Side-chain substitutions in a nanobody modelled against PqqD

A binder at this site must cover exposed hydrophobic side chains while accommodating the polar groups around them. The target is the Bacillales pyrroloquinoline quinone biosynthesis protein PqqD. Its strands present I13, L15, I20, L22, Y27 and L29 alongside T28, T30 and K31, with E11 and T24 in loops and R81 on a helix. All structures and outcomes described here are computed, and none has been tested by experiment.

Target sequence: MTQYLRMNDYESIQLDMEWIILNTDEYTLTKLNGVGGFCWSMLGTAQTVSSISEAVRREYESVDETVEADIEAFLRDMIGRGLVQYAVS

Starting nanobody sequence: QVQLQESGGGLVQPGGSLRLSCAASGDISGLDIVGWYRQAPGHQRELVAVKIGDFFTWYTESVKGRFTISRDNARKMVYLQMNSLKPEDTAVYYCNAAPYDDYVPLRSGDNYWGQGTQVTVSS

This is the structural model for those sequences.
């Protein structure tokens, strides 16, 4: 099971349902809100696509049947930004 | 189109203070990210401080507690107050502005940049 974990060493702040993340290696800013911010909060511990998707279904009443694909796409994007890594087991 | 011009640099003794100014010409209403960078001889340009609206401010570790970024939208100004200056703060300082979005490369060539102002800290 592929596990994902957010990078520990970047500056971030949570404001309401938003996260602002400064990648201090690349000097980039990422803003996450809604489901993306929810997922980011979970990624403080190692997660799978399944565990995130299940949590999103519990938290949000109107979730499309594409949620697993959407979470996979989100995680790929965050890895590409250097904000999420594969977890070392 | 926006143009940025830095000023307020100069020669100062260690422990001294300077206030850098960055004047903007044109409309900056859509540029919610403002920042200050510096480049010492033989080094890459580094991010010193960034401010997004009124809700996010960040400083590189070496300047925390000594430098303060601020913005005056009515005057179209960005400031960097530098206190307790050290010789290692010697550099050309640049201001920068960019639109706030879901993903923003802060060093992008598409951002608006000034020409820089020299700060020299020596006894």
């Amino acid at each position: 099971m592929t596990q994902y974990l957010r990078m520990n060493d970047y500056e971030s702040i949570q404001l309401d349902m938003e996260w602002i993340i400064l990648n201090t290696d690349e000097y980039t800013l990422t803003k996450l809100n809604g489901v993306g911010g929810f997922c980011w909060s979970m990624l403080g511990t190692a997660q799978t696509v399944s565990s995130i998707s299940e949590a999103v279904r519990r938290e949000y009443e109107s979730v499309d049947e594409t949620v697993e694909a959407d979470i996979e796409a989100f995680l790929r994007d965050m890895i590409g930004r250097g904000l999420v890594q594969y977890a070392v087991s | 189109q926006v143009q940025l011009q830095e000023s307020g640099g100069g020669l100062v003794q260690p422990g001294g203070s300077l206030r850098l100014s960055c004047a903007a010409s044109g409309d900056i209403s859509g540029l919610d990210i403002v920042g200050w960078y510096r480049q010492a001889p033989g080094h890459q340009r580094e991010l010193v401080a960034v401010k997004i609206g009124d809700f996010f401010t960040w400083y590189t570790e070496s300047v925390k507690g000594r430098f303060t970024i601020s913005r005056d939208n009515a005057r179209k100004m960005v400031y960097l107050q530098m206190n307790s200056l050290k010789p290692e703060d010697t550099a050309v300082y640049y201001c920068n502005a960019a639109p706030y979005d879901d993903y923003v490369p802060l060093r992008s060539g598409d951002n608006y940049w000034g020409q820089g102002t020299q700060v020299t800290v020596s006894s």

Numbering is sequential along each chain, with no antibody scheme applied. In the starting model, the nanobody's CDR3 forms backbone hydrogen bonds with target Y27, L29 and K31, while CDR2 lies against the neighbouring hydrophobic surface. Every substitution is in the nanobody, and each variant is built on and compared with the best design so far.

The first variant, Y103→I with L106→F in CDR3, ranks worse than the start. Y103 originally rests against target T28 and R81, while L106 touches target Y27 and L29 and hydrogen-bonds to the Y27 backbone. The variant cannot be placed confidently, so its contacts are unknown. Losing one ring or adding the other could be responsible.

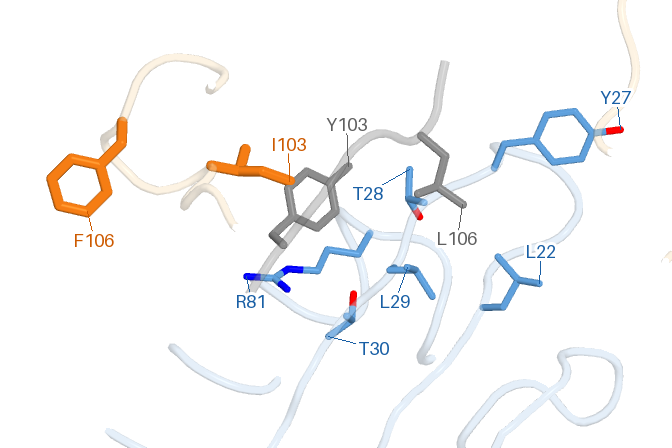
Y103→I and L106→F, laid onto the earlier pose near target Y27, T28, L29 and R81, with old side chains gray, new ones orange and target residues blue. Only one of the repeated predictions is pictured each time, with dashes for its possible hydrogen bonds; only those that persist from model to model count as bonds in the text.

Combining W58→I in CDR2 with Y103→K is predicted to weaken binding, and no reliable pose emerges. The broad indole of W58 spans target E11, L22 and T24, an area isoleucine is unlikely to cover. Lysine at 103 would also bring a positive charge close to target R81.

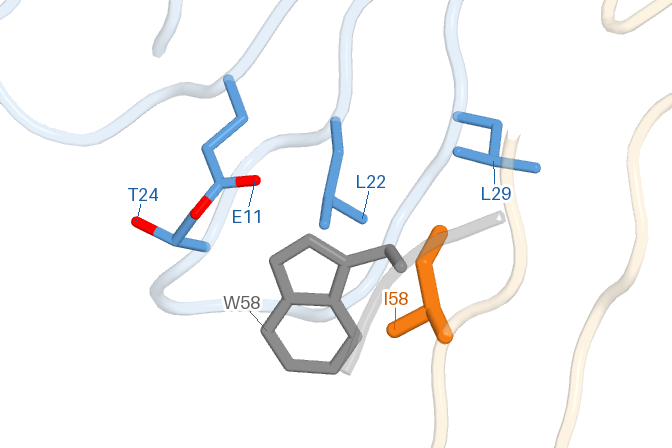
W58→I beside target E11, L22, T24 and L29.

F56→I in CDR2 with P105→K in CDR3 ranks far worse. Beforehand, F56 contacts target I13, and P105 only grazes target Y27 and T28. The new binding mode is uncertain, and these modest contacts do not explain so large a loss.

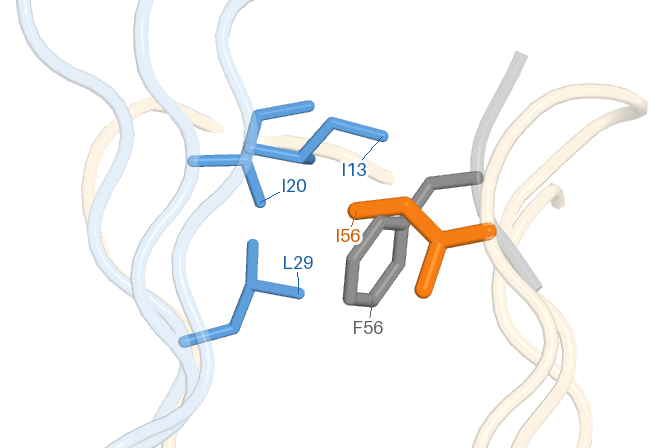
F56→I near target I13, I20 and L29.

The CDR3 pair Y103→T and R107→K is expected to reduce affinity greatly, and leaves the complex poorly defined. Lysine preserves the charge of R107, which lies against target Y27. Threonine offers target T28 and R81 much less surface than tyrosine, making it the likelier cause, although the pair is not separated.

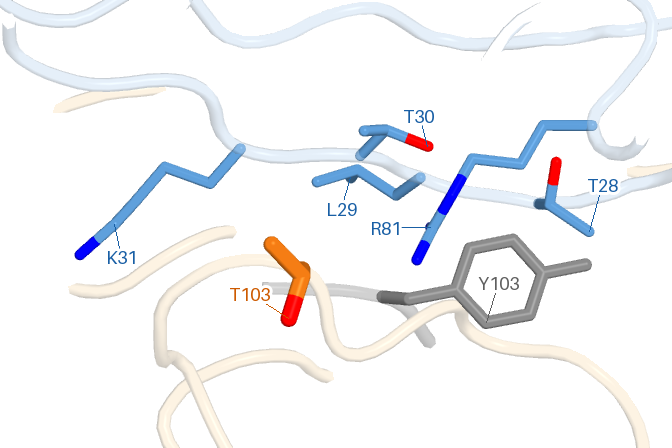
Y103→T near target T28, T30 and R81.

A variant with Y100→D, Y103→I and V104→S is strongly disfavored by the calculation. In the starting design, Y100 contacts target K31, Y103 meets target T28 and R81, and V104 pairs with the backbone of target L29. No dependable pose is found. Stripping nonpolar surface from this stretch of CDR3 may cost more than an aspartate near K31 could return.

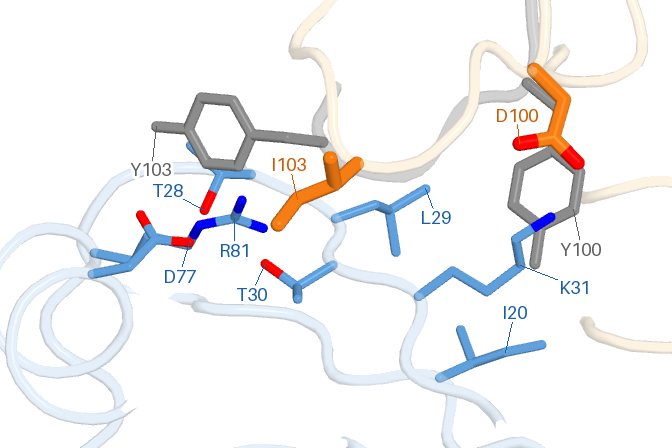
Y103→I and Y100→D, laid onto the earlier pose near target I20, T28, K31 and R81.

With F56→A and Y103→A, the nanobody is predicted to bind far more weakly and has no settled position. Methyl groups replace the ring against target I13 and the ring against target T28 and R81, presumably leaving both patches poorly covered.

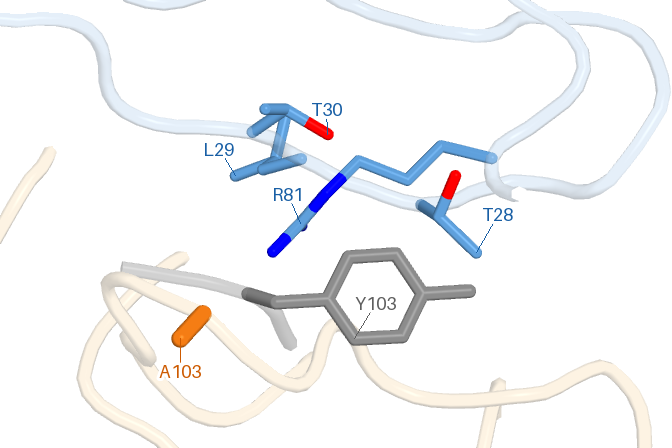
Y103→A near target T28, L29, T30 and R81.

F55→V in CDR2 together with R107→Q is expected to enhance affinity. F55 touches target L15 and I20, whereas valine retains only L15, and nearby F56 gains contact with target L22. Glutamine lies against target Y27 as arginine does, so that contact does not need a charge. A smaller residue at 55 may let CDR2 settle differently, but the credit belongs to the pair. Both substitutions are carried forward.

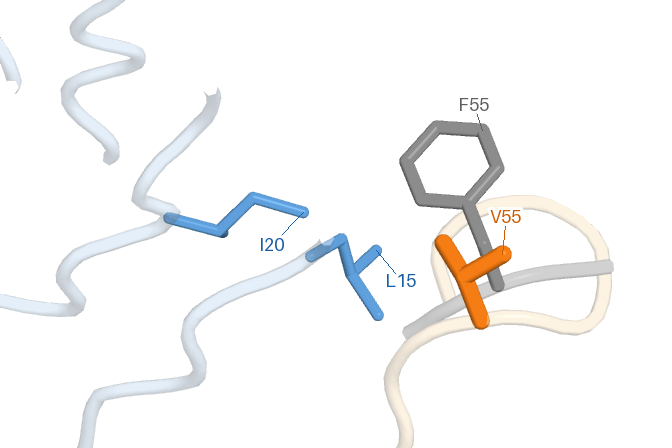
F55→V beside target L15 and I20.

The combination of Y100→N, D102→N and V104→I ranks far worse. In the best design so far, Y100 contacts target I20 and K31, D102 makes a salt bridge and a backbone hydrogen bond with K31, and V104 bonds to the backbone of target L29. Asparagine at 102 cannot form the salt bridge, but without a trustworthy pose the loss cannot be assigned to that change.

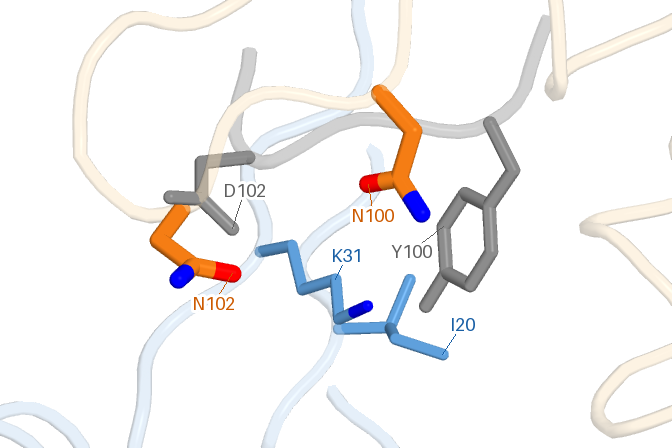
D102→N and Y100→N near target I20 and K31.

The calculation strongly disfavors F56→L, D102→E and L106→Y together, and yields no clear pose. Before substitution, F56 reaches target I13, I20 and L22, while D102 and L106 hold the ends of the backbone pairing, at target K31 and Y27. A longer acid or a bulkier ring might disturb that pairing, and the effect of leucine at 56 cannot be read separately.

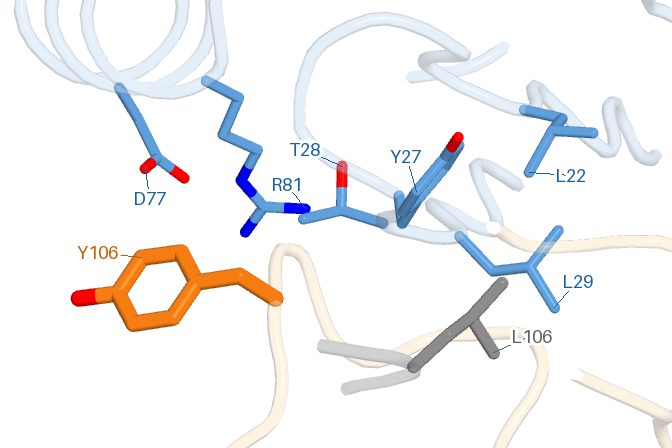
L106→Y, laid onto the earlier pose near target L22, Y27, T28 and L29.

Y100→L alone is predicted to strengthen binding. Leucine keeps the contact with target K31 and gives up the one with target I20. Nearby, D102 loses its salt bridge to K31 and regains a backbone hydrogen bond to target R81 seen in the starting model. Leucine may suit the hydrocarbon part of the lysine while letting CDR3 shift, and the salt bridge appears dispensable. L100 joins the best design so far.

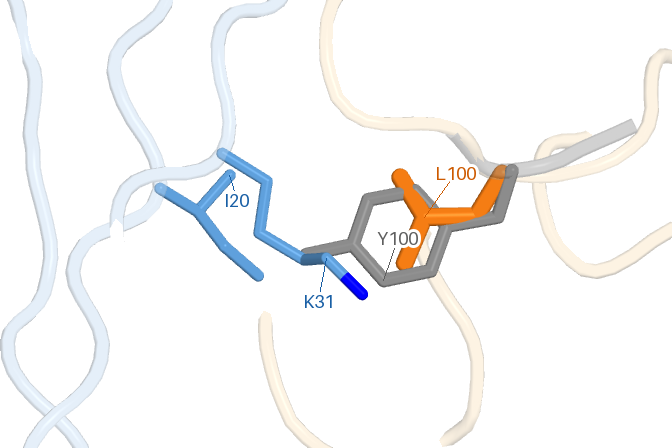
Y100→L beside target I20 and K31.

I52→V in CDR2 with Y103→H ranks about the same and is not kept. The shorter valine only brushes target I20 and L29, against which isoleucine packs, while F56 picks up I20. Histidine maintains the contacts with target T28 and R81 and adds a hydrogen bond to target T30. Another flat ring thus seems acceptable at 103, though a gain at one position could mask a loss at the other.

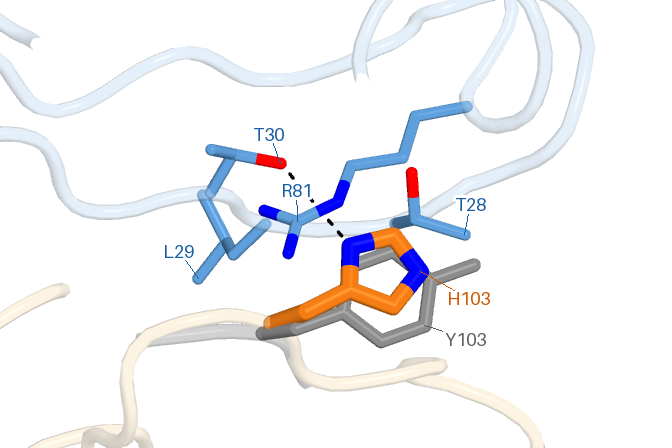
Y103→H near target T28, T30 and R81.

On its own, P105→R leaves predicted affinity essentially unchanged and is not adopted. Arginine, like proline, makes only glancing contact with target Y27 and T28, which suggests that this side chain contributes little to the interface.

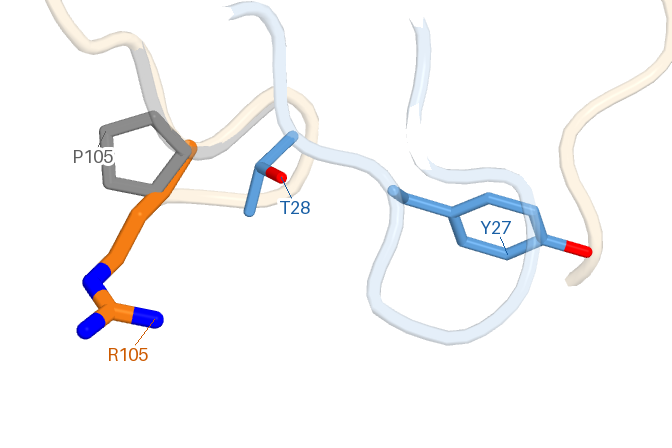
P105→R beside target Y27 and T28.

The single substitution Y103→I is predicted to weaken binding greatly. The tyrosine's contacts with target T28 and R81 give way to a complex that cannot be modelled with confidence. Because this variant isolates position 103, it shows that hydrophobicity is not enough there. A flat ring probably lies against the threonine and arginine in a way that a branched aliphatic group cannot.

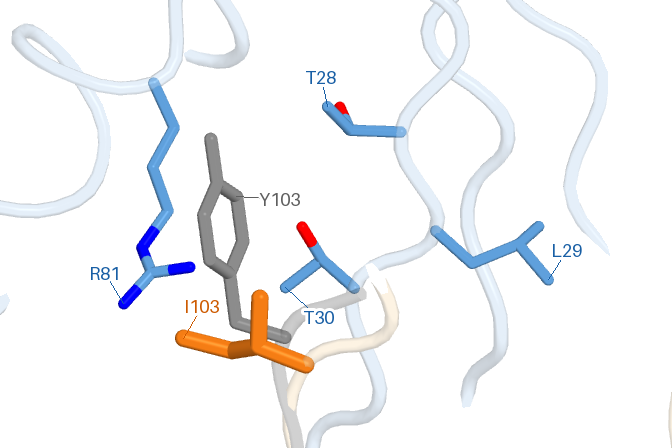
Y103→I near target T28, L29, T30 and R81.

A CDR3 variant carrying L100→V, P105→L and Q107→Y ranks far worse, with no credible pose. Valine may be too short to reproduce the contact of L100 with target K31, and tyrosine may crowd target Y27 where glutamine fits. P105 has little contact to lose, but the three effects remain entangled.

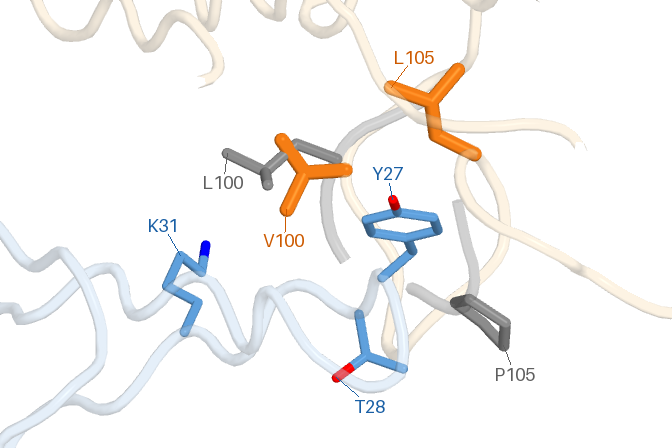
P105→L and L100→V, laid onto the earlier pose near target Y27, T28 and K31.

G53→L and F56→L in CDR2, combined with P105→R, are predicted to make the nanobody bind more tightly. Position 53 has no consistent target contact before or after. F56 contacts target E11, I13 and L22, whereas leucine only skims E11, I20 and L22, and W58 also loses E11. Position 105 stays marginal. The contacts do not explain the gain. Since P105→R alone is neutral, the CDR2 changes are the likelier source, perhaps through loop shape. All three are carried forward.

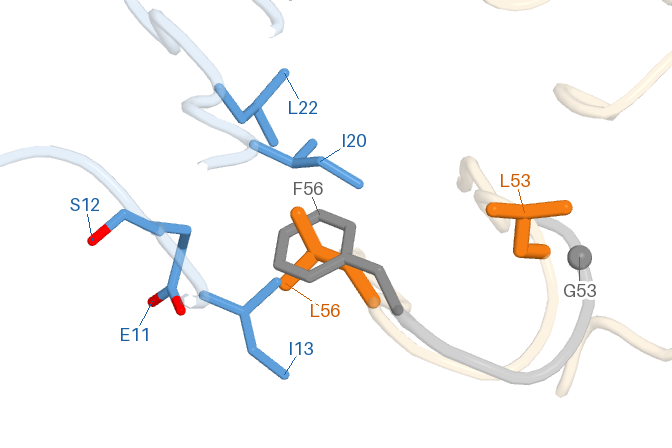
F56→L and G53→L near target E11, I13, I20 and L22.

Introducing D102→E and Y103→D is expected to reduce affinity sharply, and the pose becomes uncertain. D102 otherwise makes backbone hydrogen bonds with target K31 and R81, and Y103 covers target T28 and R81. Acids might seem suited to these basic residues, but any attraction apparently fails to offset losing the ring, lengthening residue 102, or both.

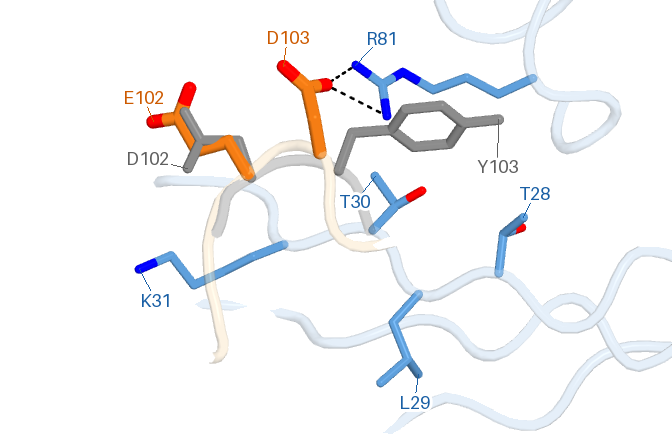
D102→E and Y103→D near target T28, T30, K31 and R81.

The best design overall carries G53→L, F55→V, F56→L, Y100→L, P105→R and R107→Q. It ranks far better than the start, and its predicted interface is moderately confident.

Final nanobody sequence: QVQLQESGGGLVQPGGSLRLSCAASGDISGLDIVGWYRQAPGHQRELVAVKILDVLTWYTESVKGRFTISRDNARKMVYLQMNSLKPEDTAVYYCNAAPLDDYVRLQSGDNYWGQGTQVTVSS

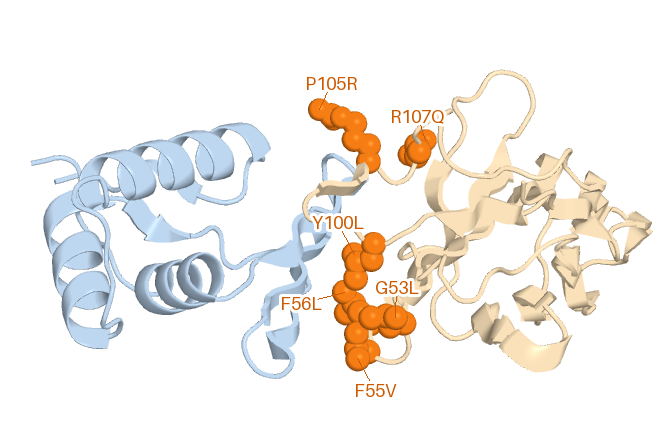
The final complex, with the target pale blue, the nanobody pale orange and side chains that differ from the start as orange spheres.

The predictions favor a CDR3 whose D102, V104 and L106 pair with the backbone of target K31, L29 and Y27. Every variant that alters these three binder positions ranks lower, although none changes one alone. The clearest side-chain preference is a flat ring at 103 against target T28 and R81: tyrosine, or possibly histidine. Leucine is favored over tyrosine at 100 beside target K31, neutral glutamine suffices at 107 against target Y27, and 105 accepts proline or arginine.

Around this core, the favored design uses nonpolar side chains: I33 and I52 on target L29, framework L47 on target Y27, V55 on target I13 and L15, and W58 across target L22 and T24. Rings are not required at 55 or 56. The calculations argue against isoleucine at 103 and, less directly, against small or charged residues there, extra bulk at 106, and trading nonpolar packing for acids near target K31 and R81.